A nanobody against a RidA family protein

The target was a RidA family protein from Hyphomicrobiales, possibly one domain of it, and the binder was a 122-residue nanobody. Every structure and outcome here was predicted computationally, and none was tested by experiment.

Target sequence: MNIQRINTRNLPHRGDSVTWNGCVHLSGIMPSDETVSIAEQTADVLREIEAQLANAGTSKAALISATVWLADLDRDFEGFNAVWRGWVDRDNLPARACVQAKLHGKGLLEIAAIAATPPV

Starting nanobody: QVQLQESGGGLVQAGGSLRLSCAVSGSDFSKNSYGWYRQAPGKQREFVASIFRSGRTIYRDSVKGRFTISRDNAKNTVYLQMNSLKPEDTAVYYCNAEVPIDEGGLAYPTYWGQGTQVTVSS

Residues are numbered sequentially along each chain, not by an antibody scheme. The starting nanobody sat on a mostly helical surface, relying heavily on its framework. Its Y37 and F47 lay against target A82, Q44 hydrogen-bonded to target E50 and K60, and D61 to target S37 and E40. In CDR2, F52 rested on target E78, R56 hydrogen-bonded to the backbone of target R75, and I58 touched target A39. In CDR3, E98 formed a salt bridge with target R85.

Each mutant was built on, and compared with, the best design so far, called the parent sequence.

Mutant 1. I58Y, in CDR2, weakened predicted binding. The isoleucine had rested against target A39, whereas the tyrosine mutant could not be placed reliably on the target. A large aromatic ring may have been too bulky for this spot.

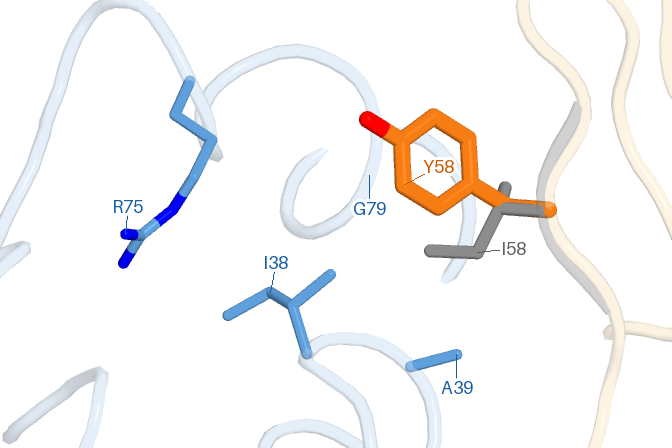
I58Y laid onto the parent's pose near target I38, A39, R75 and G79, with the old side chain gray, the new one orange and target residues blue. These views use one predicted model apiece and draw its polar contacts as dashes; some don't hold up in repeat predictions, and the text doesn't count them.

Mutant 2. With F52I, also in CDR2, predicted binding was weaker. The phenylalanine had lain against target E78, and without it the binding position was uncertain. A flat ring may cover the carbon stem of that glutamate better than a shorter, branched side chain.

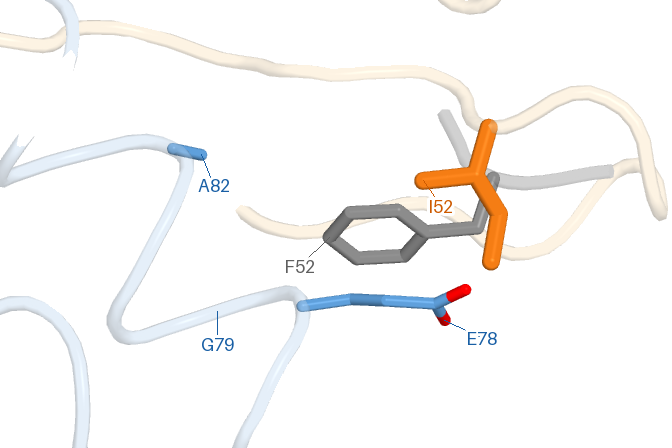
F52I beside target E78, G79 and A82.

Mutant 3. R56G gave weaker predicted binding and no dependable pose. Glycine has no side chain to replace the arginine's hydrogen bond to the backbone of target R75, and it may also have loosened CDR2.

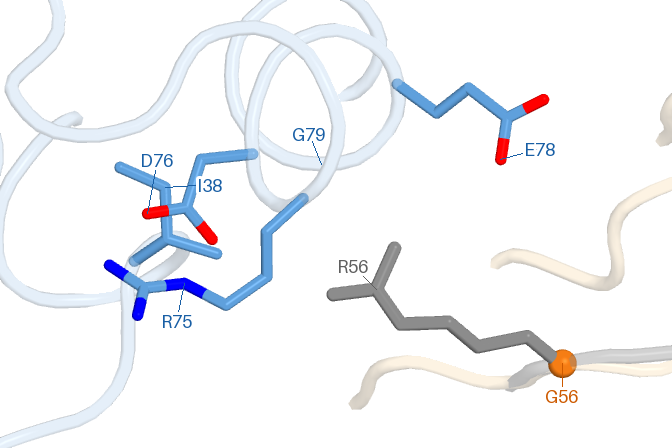
R56G laid onto the parent's pose near target I38, R75, D76, E78 and G79.

Mutant 4. N96H, at the base of CDR3, lowered predicted binding. The asparagine had made no consistent contact with the target, yet the histidine mutant had no trustworthy placement. The contacts did not explain this.

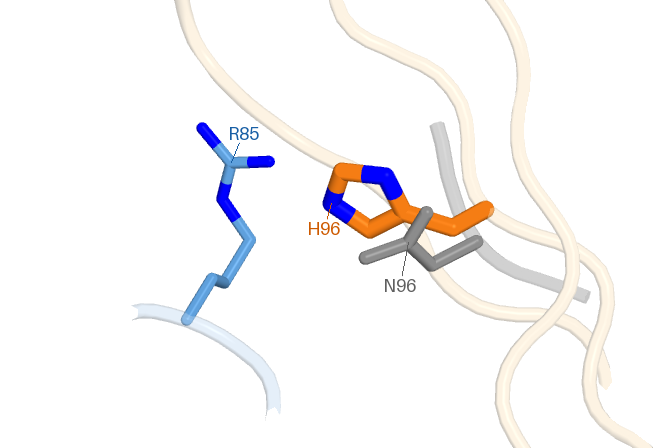
N96H near target R85.

Mutant 5. Predicted binding was weaker with E98I, in CDR3. The glutamate had lain along target R85 and paired with its positive charge, which isoleucine cannot do. Losing that salt bridge may be why the pose became uncertain. After these mutants, the starting design was still the parent sequence.

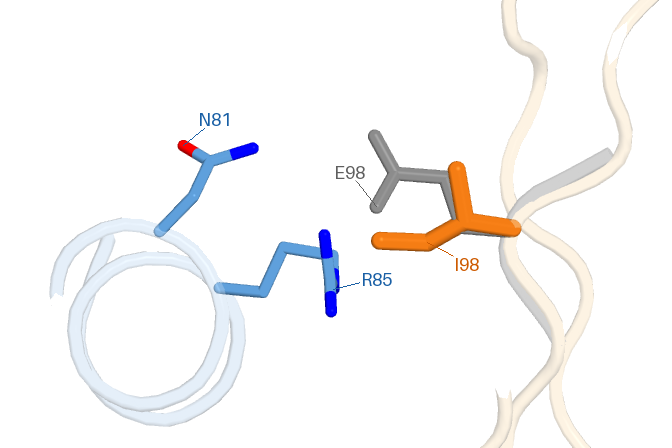
E98I laid onto the parent's pose near target N81 and R85.

Mutant 6. I58L made predicted binding much stronger. Where isoleucine had touched target A39, leucine also reached I38 and G79, and framework R60 gained a salt bridge with target E40. Leucine is the same size but branches farther from the backbone, which probably suited this nonpolar patch better than either isoleucine or the bulkier tyrosine. This became the parent sequence.

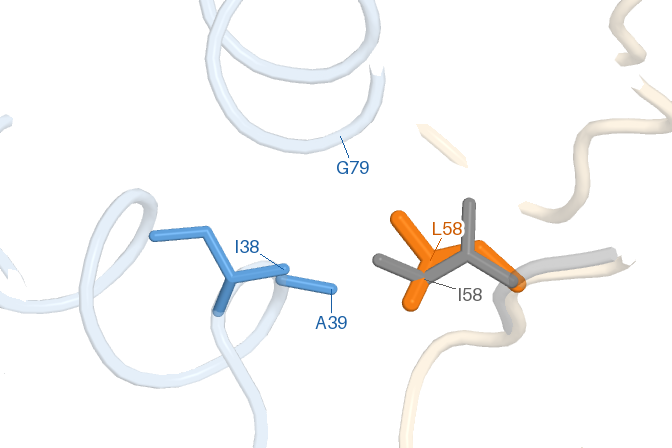
I58L beside target I38, A39 and G79.

Mutant 7. A107P and T110D, made together in CDR3, strengthened predicted binding. The alanine had had no steady contact, and proline only grazed target F77 and N81. T110 had leaned on target R85; aspartate kept that contact and formed salt bridges with R85 and R90. An acid beside these arginines was the likelier explanation, although the pair could not be separated. Both mutations were carried forward.

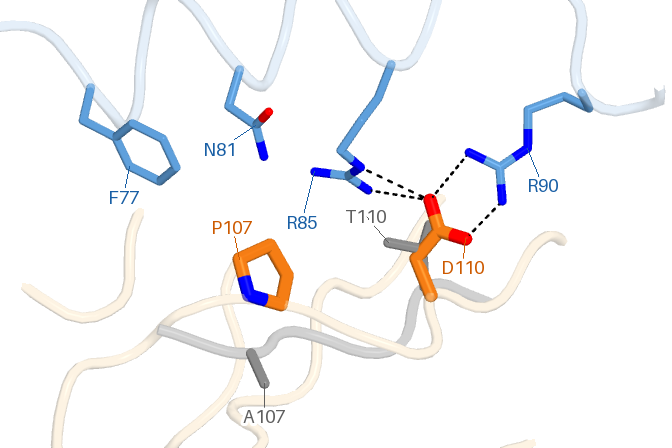
T110D and A107P with target F77, N81, R85 and R90.

Mutant 8. R56Y left predicted binding much weaker. In the parent sequence, R56 now formed a salt bridge with target E78; with tyrosine, no reliable pose emerged. Since glycine had also fared poorly, this position seemed to need arginine's reach and charge, not merely a large side chain. The parent sequence kept R56.

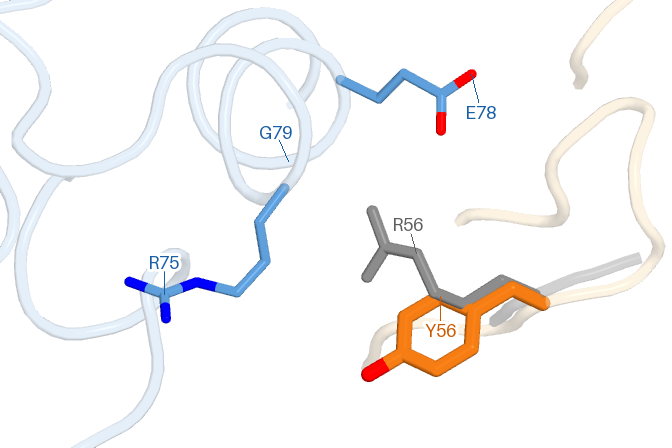
R56Y laid onto the parent's pose near target R75, E78 and G79.

Mutant 9. Stronger predicted binding followed P107L, in CDR3. Proline had brushed target F77 and N81, while leucine made no lasting contact, so the contacts did not account for the gain. An effect on loop shape was one possibility. L107 entered the parent sequence.

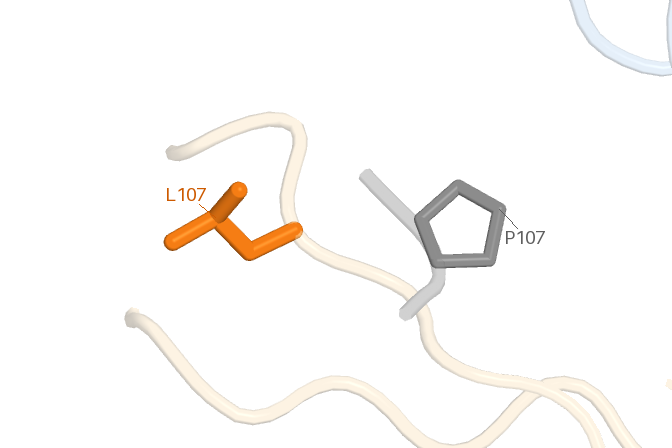
P107L, with the old binder laid onto the new pose and no target residue close enough to draw.

Mutant 10. L106S left predicted binding essentially unchanged. Neither leucine nor serine held a contact with the target, which probably explains why this CDR3 position tolerated a small polar residue. The mutation was not kept.

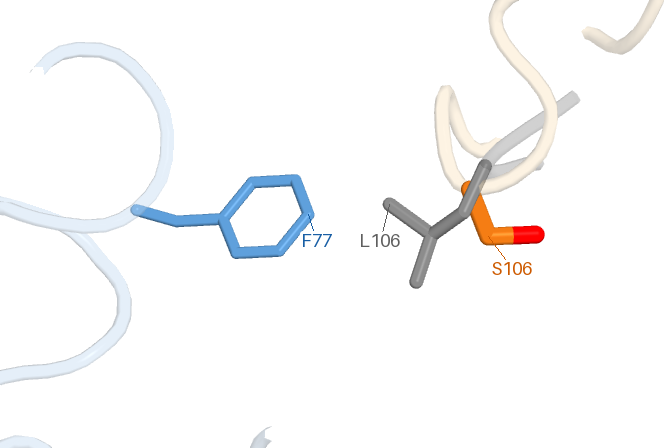
L106S near target F77.

Mutant 11. Combining G105L with L106S also made little difference to predicted binding. Neither position engaged the target steadily, before or after. As L106S alone had been neutral, the added bulk at 105 appeared to contribute little, and the parent sequence stood.

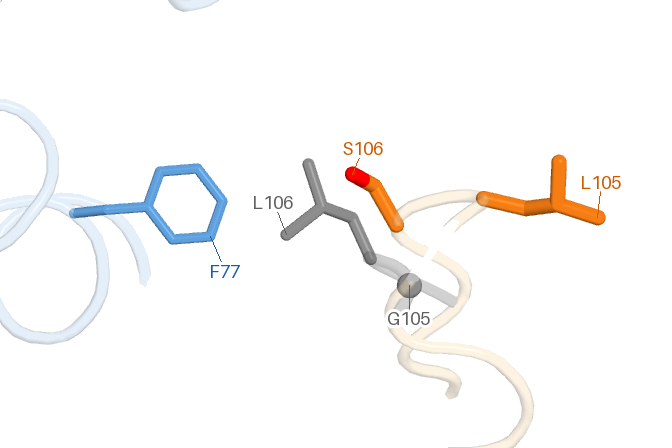
L106S and G105L near target F77.

Mutant 12. F52I, tried again on the current parent sequence, made predicted binding much weaker. Isoleucine still touched target E78, as phenylalanine had, but the salt bridge between binder R56 and E78 disappeared. The ring may therefore have helped hold these charges together, beyond making its own contact. F52 was retained.

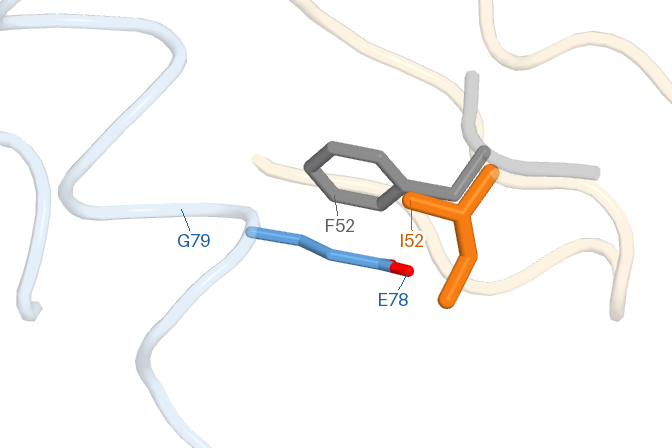
F52I beside target E78 and G79.

Mutant 13. Predicted binding weakened with E98Q. Glutamine still lay against target R85 but lost the salt bridge, and a new contact between binder L106 and target F77 did not compensate. Because glutamine has nearly glutamate's shape, this result, together with E98I, pointed to the negative charge itself. The parent sequence kept E98.

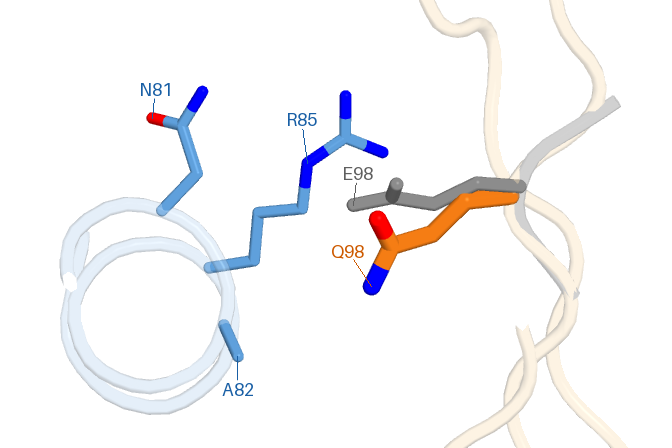
E98Q beside target N81, A82 and R85.

Mutant 14. Y59W in CDR2 together with D110T in CDR3 gave weaker predicted binding. Tryptophan skimmed target S37 and A39, as tyrosine had, and also E40. Threonine hydrogen-bonded to target R85 but gave up the aspartate's salt bridges with R85 and R90. Framework R45 also met target G86 and R90, bringing positive charges close together. Poorer charge pairing was a plausible cause, though Y59W could have contributed. Neither mutation was kept.

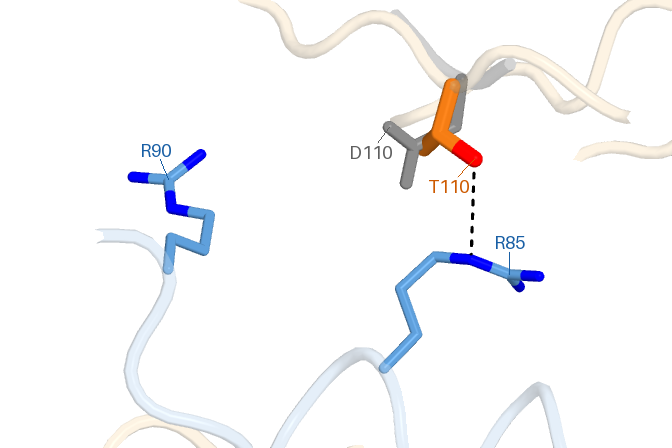
D110T beside target R85 and R90.

Mutant 15. S33I in CDR1 combined with L58V in CDR2 made predicted binding much weaker. Position 33 had no regular target contact with either residue. Valine kept leucine's contact with target G79 but lost I38 and A39, while binder D61 regained a hydrogen bond to target S37. Valine was probably too short to span the patch, although an indirect effect of S33I could not be excluded. Both mutations were dropped.

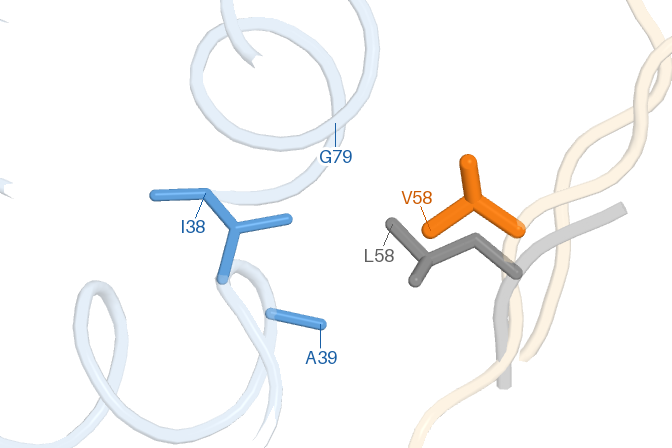
L58V beside target I38, A39 and G79.

The best design overall was mutant 9, which differed from the start by I58L, A107L and T110D. Its predicted binding was much stronger than the starting design's, and its interface was modelled with confidence.

Final nanobody: QVQLQESGGGLVQAGGSLRLSCAVSGSDFSKNSYGWYRQAPGKQREFVASIFRSGRTLYRDSVKGRFTISRDNAKNTVYLQMNSLKPEDTAVYYCNAEVPIDEGGLLYPDYWGQGTQVTVSS

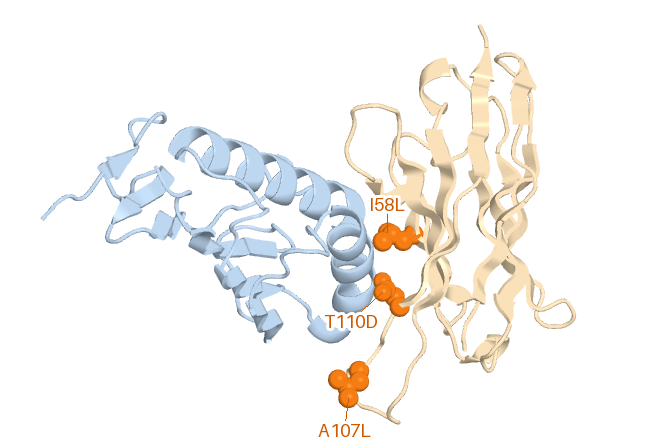
The final complex, with the target pale blue, the binder pale orange and side chains that differ from the start as orange spheres.

The predictions favored a binder that combined a close nonpolar fit with matched charges. Target I38, A39 and G79 were best served by leucine at binder position 58. Target E78 suited the ring of F52 alongside the positive charge of R56. Target R85 favored an acid at 98 and probably another at 110, which also reached R90. Binder Y37 and F47 covered target A82, Q44 bonded to target E50 and K60, and R60 paired with target E40, though these framework positions were never varied. Away from the contacts, leucine was preferred to proline at 107, and 105 and 106 tolerated the changes tried. The predictions argued against tyrosine, isoleucine and probably valine at 58, against histidine at 96, against removing the ring at 52, and against neutralizing the charges facing target E78 and R85.